The chemical problem at this site on bacterial NusG, a transcription termination/antitermination protein, was how to cover a broad patch of aromatic and aliphatic side chains while accommodating the amides, hydroxyls and exposed backbone around it. Burying nonpolar surface is generally favourable, but any polar group buried along with it needs a partner to replace the water it loses.

Target sequence: MENHDDSLEPEQAGGHLCHTPPGKEWYALYVQVNHEKEVVKRLEQKEVGCFLPLMETWSKRRDRRKKIQLPMFPGYVFVHVLRDSYVHLTVVKTPGALSLLHNSQGPLSIPSYQVENLRTMINSIQPLEIHPYLRQGDWVHVVRGPLAGCIGILNRVDPKKGRLIVSVDIIKKSVSVELDLEDVEPAIAPICM

Starting binder, a 63-residue minibinder: QFSKDQILFFLELLEGLKNGKFKSFDELLEAFYKIFKDYDDWEYFYLNAKFMYKLFKKFKEKQ

Co-folded model of the target and the binder:
């Protein structure tokens, strides 16, 4: 019988709204950089609620065709735990963990709506597209071939052939040119807008 | 690696993005650069900027 004594204060009585379970709060756990996923795995083995916001991208260093996930907040994992010094100590003692984000009053809890909004925002972006760097309307910089050095606007992508149609200004005339994905890099809007 | 204050400012920036506080993507991007002005990883900046652009487009239509 979990609630034998009704002398417990309103927290128990009011804890059934659509939010996190009563008593648990979100914290940011500082961890060794590049160890975020390992710390999450260890926390999950301890049944500690945690959240690591990730961005999907394509690996350029080991295998250009392999999807990888990089932390949105390098060196940080969000944890969902009771406001309790013993629980906090258990979290911080996890191998790879360094400390909880804190202020002058102790460990800093993060408003749950900020974490849940972030989770919702990340989840609202569907799985990684095949070529996440380039979309119609993106600016691209041509890095190989006879048009190397030009900046253009991506008109179309042919995912089956890995080819792009790019509008490039040449002698005050806009032309559409078919380029390979490997011949362009993402660009920021031209400097002299 | 982010400092404590950078984490908090980034969370506030993302909340503002969801709530439609930025008039344009350029305004959002400028606020992002101010948080991480001495961070020198162009690939991280580009990937994050593109990710935030997807978020900006998604939540701009809900205003």
């Amino acid at each position: 019988m979990e609630n034998h004594d009704d002398s417990l204060e309103p927290e128990q009585a009011g804890g059934h709204l659509c939010h996190t379970p009563p008593g648990k709060e979100w914290y940011a756990l500082y961890v060794q950089v590049n160890h975020e996923k390992e710390v999450v795995k260890r926390l999950e083995q301890k049944e500690v609620g945690c959240f690591l916001p990730l961005m999907e991208t394509w690996s350029k260093r080991r295998d250009r065709r392999k999807k990888i996930q990089l932390p949105m907040f390098p060196g940080y994992v969000f944890v969902h735990v009771l406001r309790d010094s013993y629980v906090h100590l258990t979290v911080v003692k996890t191998p790879g963990a360094l400390s909880l984000l804190h202020n002058s009053q102790g460990p800093l809890s993060i408003p749950s709506y900020q974490v849940e909004n972030l989770r919702t925002m990340i989840n609202s972006i569907q799985p990684l597209e095949i070529h996440p760097y380039l979309r119609q309307g993106d600016w691209v910089h041509v890095v190989r071939g006879p048009l190397a050095g030009c900046i253009g606007i991506l008109n179309r992508v042919d995912p089956k052939k890995g080819r792009l149609i790019v509008s490039v200004d040449i002698i005050k005339k806009s032309v559409s040119v078919e380029l390979d994905l490997e011949d362009v890099e993402p660009a920021i809007a031209p400097i002299c807008m | 690696q982010f400092s404590k204050d950078q984490i908090l400012f980034f969370l506030e920036l993302l909340e503002g993005l969801k709530n439609g506080k930025f008039k344009s993507f350029d305004e959002l991007l400028e606020a992002f650069y101010k948080i991480f002005k001495d961070y020198d990883d162009w690939e991280y900046f580009y990937l994050n900027a593109k990710f935030m652009y997807k978020l900006f487009k998604k939540f701009k239509e809900k205003q």

All structures and outcomes here were computed, and none was checked by experiment.

In the starting model, the binder's N-terminal loop and helix 1 lay along target F73, P74, Y76 and F78, continuing to Y113, Q114 and N117. Binder helix 3 covered target M55, M72, M121, I122 and I125. Each trial made substitutions in the incumbent, the best design up to that point, and was compared with it.

## Trial 1: L17F and K50N

L17F with K50N performed about like the starting design in silico, and neither was kept. Binder L17 had rested against target M121, which the larger phenylalanine only grazed. Binder K50 had no steady partner, and asparagine merely brushed target H131, P132 and Y133. The pose shifted, exchanging some contacts for others with no evident net benefit.

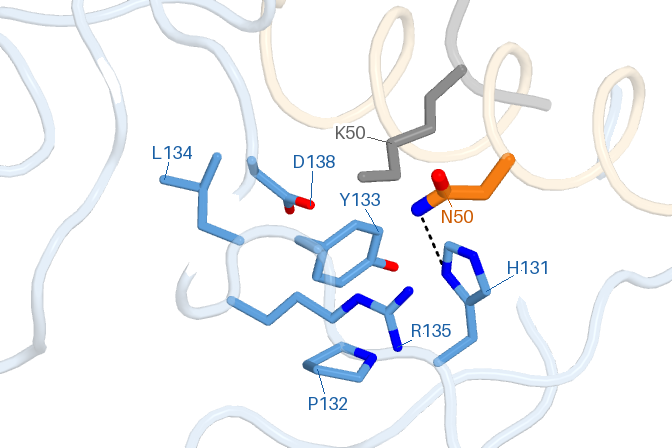
K50N near target H131, P132 and Y133, with the old side chain gray, the new one orange and target residues blue. Throughout, dashed lines are the polar contacts of just the one model drawn; the text goes by what most predictions agree on, which may be fewer bonds.

## Trial 2: K18F

K18F, in helix 1, outperformed the starting design in silico and became the incumbent. The lysine had hydrogen-bonded to target N117 and lain against N117 and M121. Phenylalanine gave up the bond but kept both neighbours, and in the shifted pose binder I7 reached target F78. An aromatic ring probably suited the methionine's nonpolar surface better than a flexible, charged chain did.

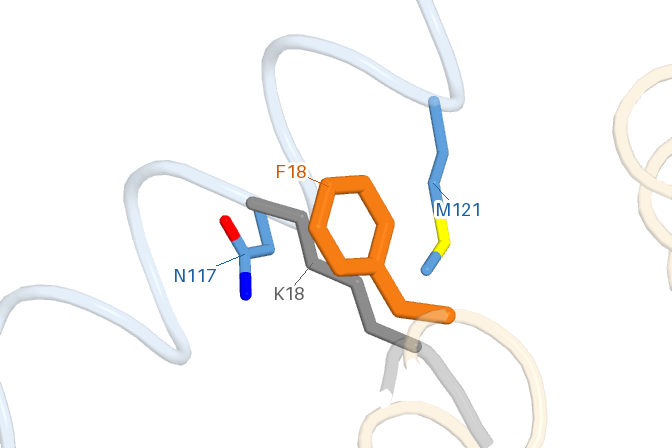
K18F beside target N117 and M121.

## Trial 3: F51N

F51N, in helix 3, underperformed by a wide margin and was discarded. The phenylalanine had sat among target M55, M72, I122 and I125. The variant could not be placed reliably on the target, so its contacts are unknown. Most likely a small amide could neither fill that greasy space nor find hydrogen-bond partners there.

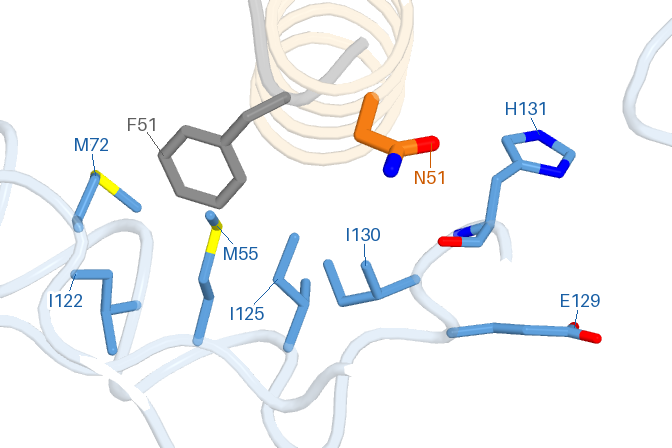
F51N with target M55, M72, I122 and I125.

## Trial 4: I7Y and E43L

Together, I7Y and E43L were expected to hurt binding severely, and both were dropped. Binder I7 had nestled against target F73, Y76 and F78, whereas binder E43 had no lasting contact. No dependable pose emerged. Burying a tyrosine hydroxyl among those rings may have been costly, but exposing a leucine in place of a glutamate could also have contributed.

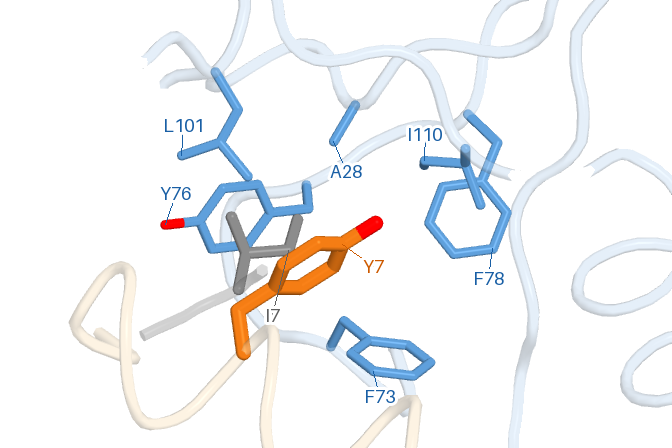
I7Y among target F73, Y76 and F78.

## Trial 5: L11I

L11I fell far behind the incumbent in silico and was rejected. Leucine in helix 1 had fitted against target F73, F78 and I110, while isoleucine only skimmed target L101, I110 and Q114. The binder moved, and its I7 lost target F78. Since the two side chains are isomers, shape was the likely cause: isoleucine branches closer to the backbone and is less comfortable in a helix.

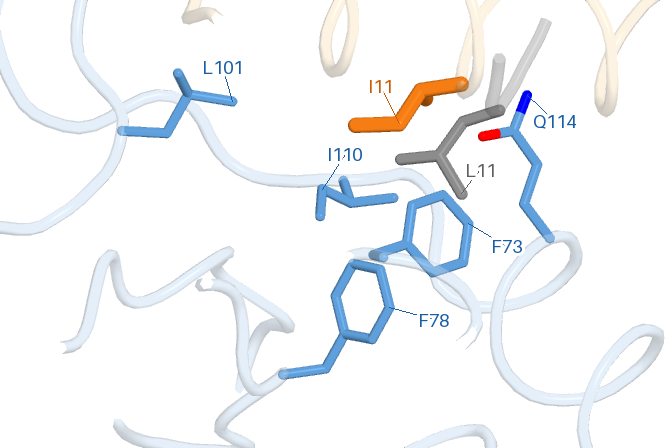
L11I near target F73, F78, L101, I110 and Q114.

## Trial 6: E15N and Y53E

Combining E15N with Y53E produced a design that underperformed badly and was set aside. Binder E15 had hydrogen-bonded to target Y113 and Q114 and leaned on the Y113 ring; binder Y53 had no regular partner. The variant had no trustworthy pose. Losing the glutamate's bonds was a plausible cause, though this trial could not exclude an effect of Y53E on the binder's own fold.

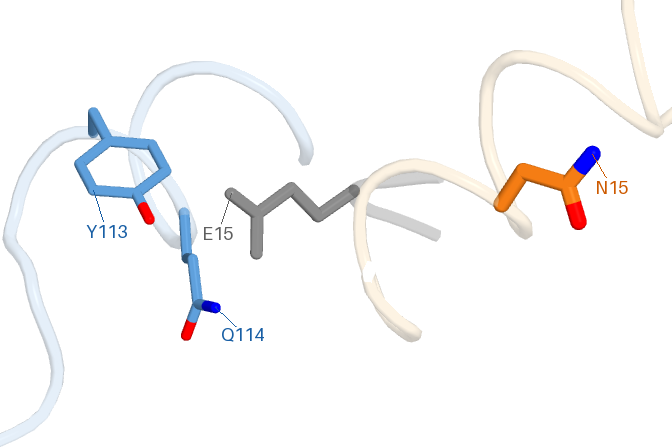
E15N beside target Y113 and Q114, with the variant laid onto the earlier design's pose.

## Trial 7: Q1P and I7F

Q1P with I7F outperformed the incumbent in silico, and both were carried forward. At the binder's tip, glutamine had touched target V33 and P74, and proline now touched Y30 and V33. Binder F7 retained the isoleucine's contacts with target F73, Y76 and F78 and added A28, L101 and I110. Binder F2 also gained a backbone hydrogen bond to target P74 as the pose adjusted. Fuller occupation of the hydrophobic pocket is an attractive explanation, although the proline's share was not separated out.

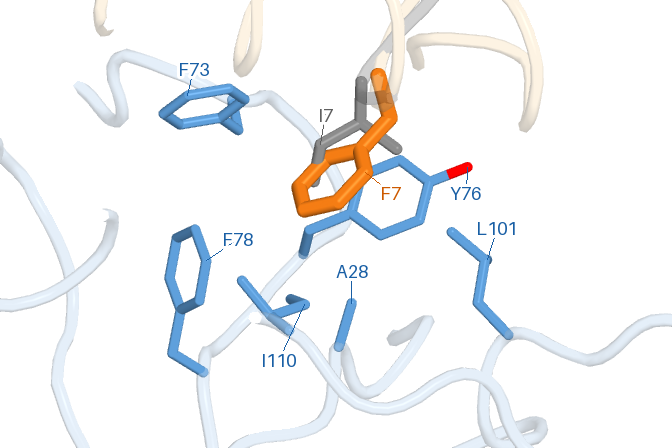
I7F among target A28, F73, Y76, F78, L101 and I110.

## Trial 8: K4P and K50R

K4P plus K50R made little difference in silico, so the incumbent stayed. Binder K4 had bonded through its backbone to target Y76 and through its side chain to the backbone of H102. Proline, lacking both donors, kept only the contact with target L101. Binder K50 had just brushed target D183, while arginine bonded to the backbone of H131 and P132. The gains and losses may have cancelled, or neither mattered much.

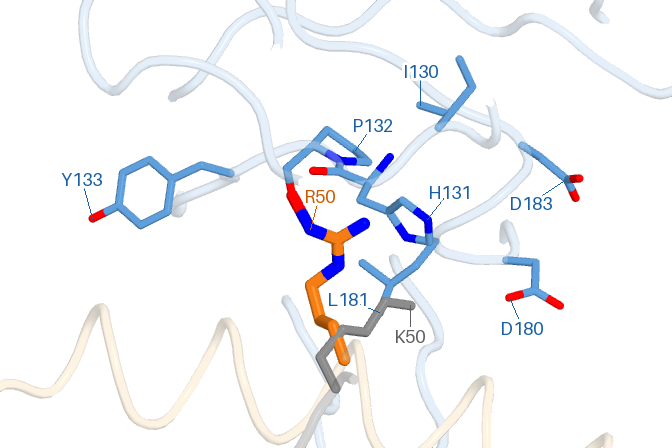
K50R near target H131, P132 and D183.

## Trial 9: E15N and L47H

E15N paired with L47H was expected to hurt binding and was not adopted. Binder N15 kept the glutamate's contact with target Q114 and its hydrogen bond, in this pose to N117, but lost Y113. In helix 3, L47 had covered target M55 and T57, whereas histidine scarcely reached M55. Binder L11 also lost target I110. Both sites had thinner contacts, so neither substitution could be singled out.

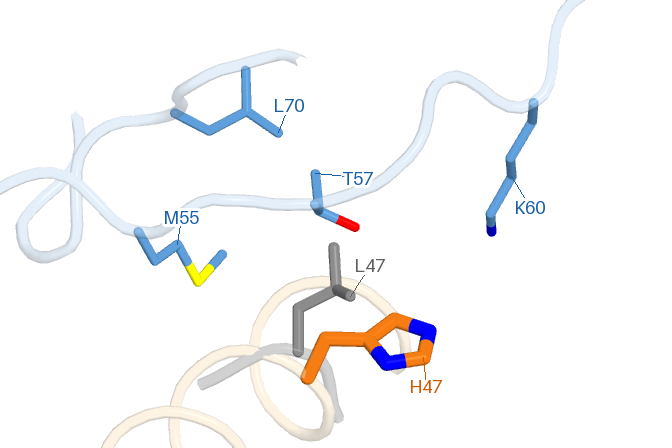
L47H beside target M55 and T57.

## Trial 10: K4Y and K54Q

The K4Y and K54Q variant underperformed in silico, leaving the incumbent in place. Binder Y4 still touched target L101 but lacked the lysine's bonds to Y76 and H102. Binder position 54 traded a faint contact with target I125 for one with I130. Proline had lost the same bonds without a net penalty, so the altered pose may have mattered more: binder L11 came off target I110, and binder L14 off target M72.

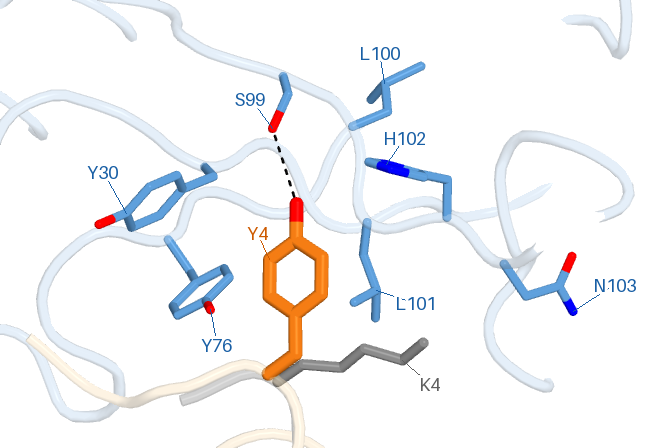
K4Y near target Y76, L101 and H102.

## Trial 11: F7L and K54E

With F7L and K54E, the design trailed the incumbent in silico, and both were abandoned. Binder L7 held target F73 and Y76 but no longer reached A28, F78, L101 or I110. Binder E54 was as peripheral as the lysine, only grazing target I130 and H131. An underfilled pocket seemed the simplest reading, though the charge reversal was not tested alone.

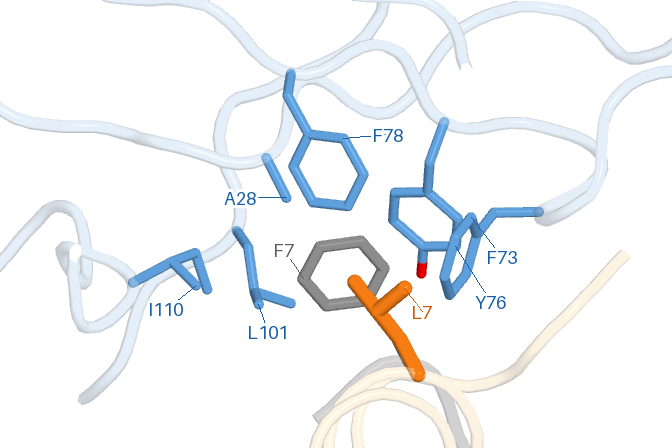
F7L among target A28, F73, Y76, F78, L101 and I110.

## Trial 12: L14D

L14D was expected to hurt binding greatly and went no further. The leucine, in helix 1, had lain on target M72 and F73. Aspartate left both and made only glancing contact with target Q114, N117 and M121, while binder E15 and F18 lost their hold on target N117. A short, charged side chain was presumably too costly to strip of water against this nonpolar surface.

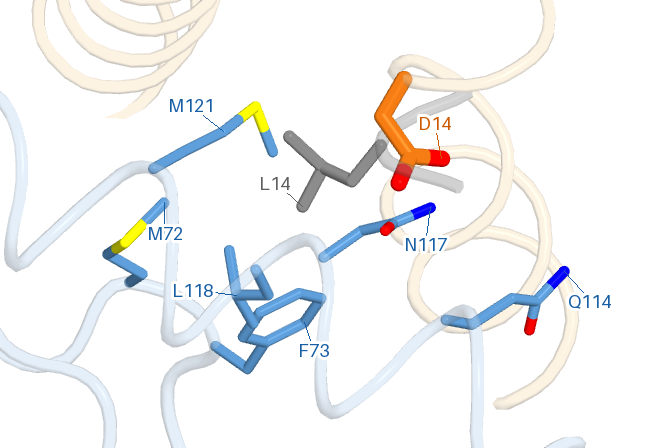
L14D near target M72, F73, Q114, N117 and M121.

## Trial 13: F2I and L47H

F2I and L47H jointly outperformed the incumbent in silico and replaced it. Binder I2 preserved the phenylalanine's contacts with target F73, P74 and Y76, including the backbone bonds to the last two. Binder H47 touched target M55 and T57 more lightly than leucine had. These local contacts did not explain the gain. It may have come from the shifted pose, in which binder E15 bonded to target Y113 and Q114 instead of N117, and binder L14 moved from target M72 to L118.

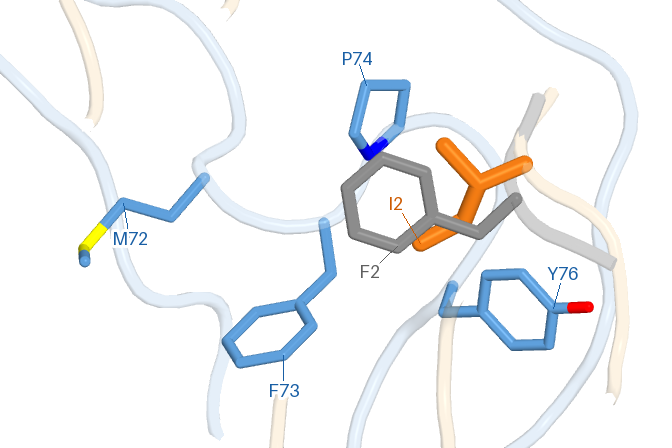
F2I beside target F73, P74 and Y76.

## Trial 14: W42E and K50R

W42E with K50R left the predicted binding essentially unchanged, and neither was retained. Both positions lay in binder helix 3, without a steady target contact before or after. The pose moved, with binder L11 losing target F78 and I110 while binder L14 regained target M72, but the exchange had no clear overall effect.

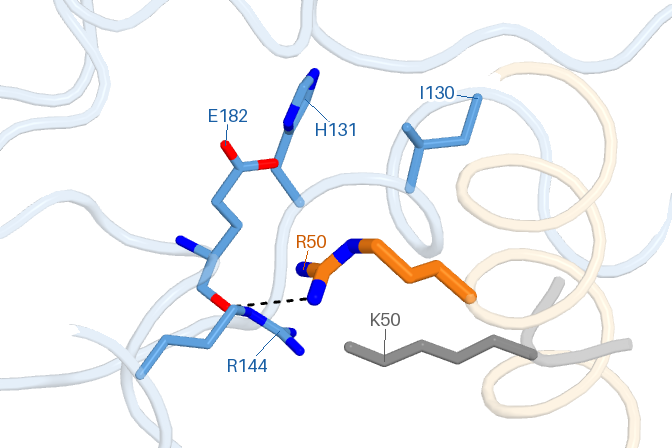
K50R near target I130, H131, R144 and E182.

## Trial 15: E15N

On its own, E15N underperformed heavily in silico and was rejected. Glutamate had hydrogen-bonded to target Y113 and Q114 and rested on Y113, whereas asparagine only touched Q114. This isolated a substitution present in two earlier losing pairs. The shorter, neutral amide apparently could not match the carboxylate's reach, as it engaged target Y113 in neither of its modelled poses.

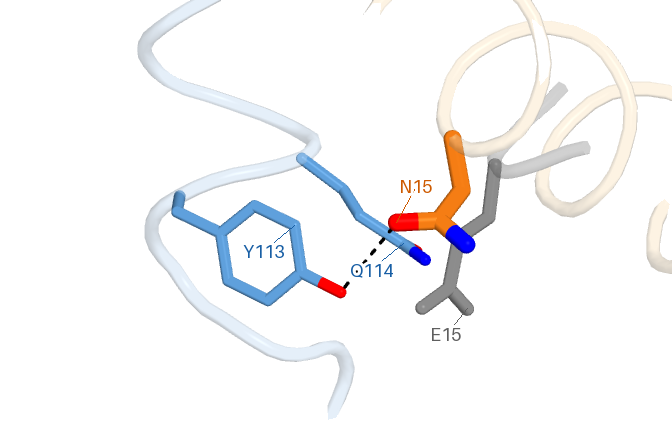
E15N beside target Y113 and Q114.

## Trial 16: K50R

K50R alone finished level with the incumbent in silico and was not kept. Where lysine had no steady partner, arginine lay against target L181 and formed a salt bridge with E182. Meanwhile, binder D41 lost its salt bridge to target K60. The arginine's partners varied from trial to trial, which suggested an exposed edge position with little to contribute.

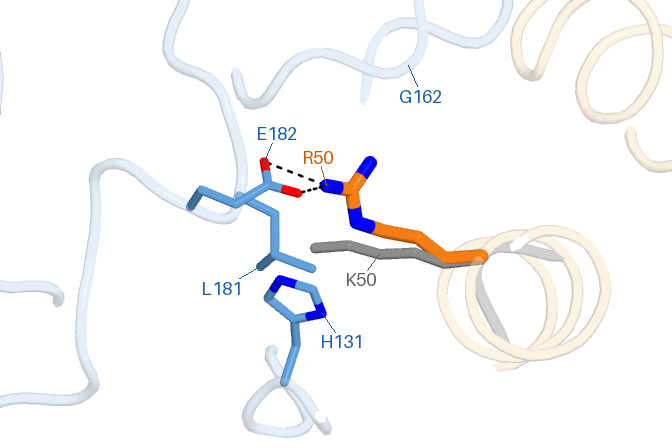
K50R near target L181 and E182, with the old binder laid onto the new pose.

## What the target wants from a binder

The best design overall came from trial 13 and carried Q1P, F2I, I7F, K18F and L47H. It far outperformed the starting design in silico, and its interface was predicted with confidence.

Final sequence: PISKDQFLFFLELLEGLFNGKFKSFDELLEAFYKIFKDYDDWEYFYHNAKFMYKLFKKFKEKQ

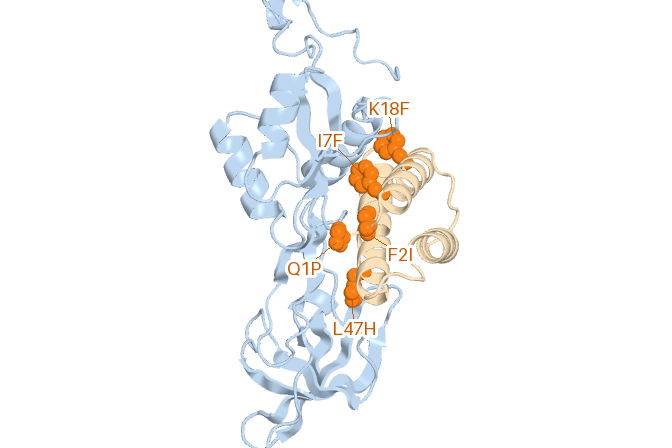
The whole final complex, with the target pale blue, the binder pale orange and the side chains that differ from the start shown as orange spheres.

The predictions favoured a well-fitted hydrophobic face on binder helix 1. That meant phenylalanine at position 7 in the pocket around target F73, Y76 and F78, leucine at 11 and 14, and phenylalanine at 18 against target M121. On helix 3, they favoured keeping F51 over target M55 and M72. Binder Y44, N48 and L55 also contributed contacts but were never varied.

Among polar contacts, the clearest preference was for glutamate at binder position 15, within reach of target Y113 and Q114. Binder position 2 made backbone bonds to target P74 and Y76 with either phenylalanine or isoleucine. P1, I2 and H47 arrived in pairs of substitutions, so their individual value remained uncertain.

The predictions argued against putting small polar or charged side chains on the hydrophobic face, as in L14D and F51N, changing the branching at binder position 11, or shortening E15 to asparagine. Tyrosine and leucine at binder position 7 were also disfavoured, though only tested alongside other substitutions. Extra contacts from binder position 50, at the rim, brought no predicted gain.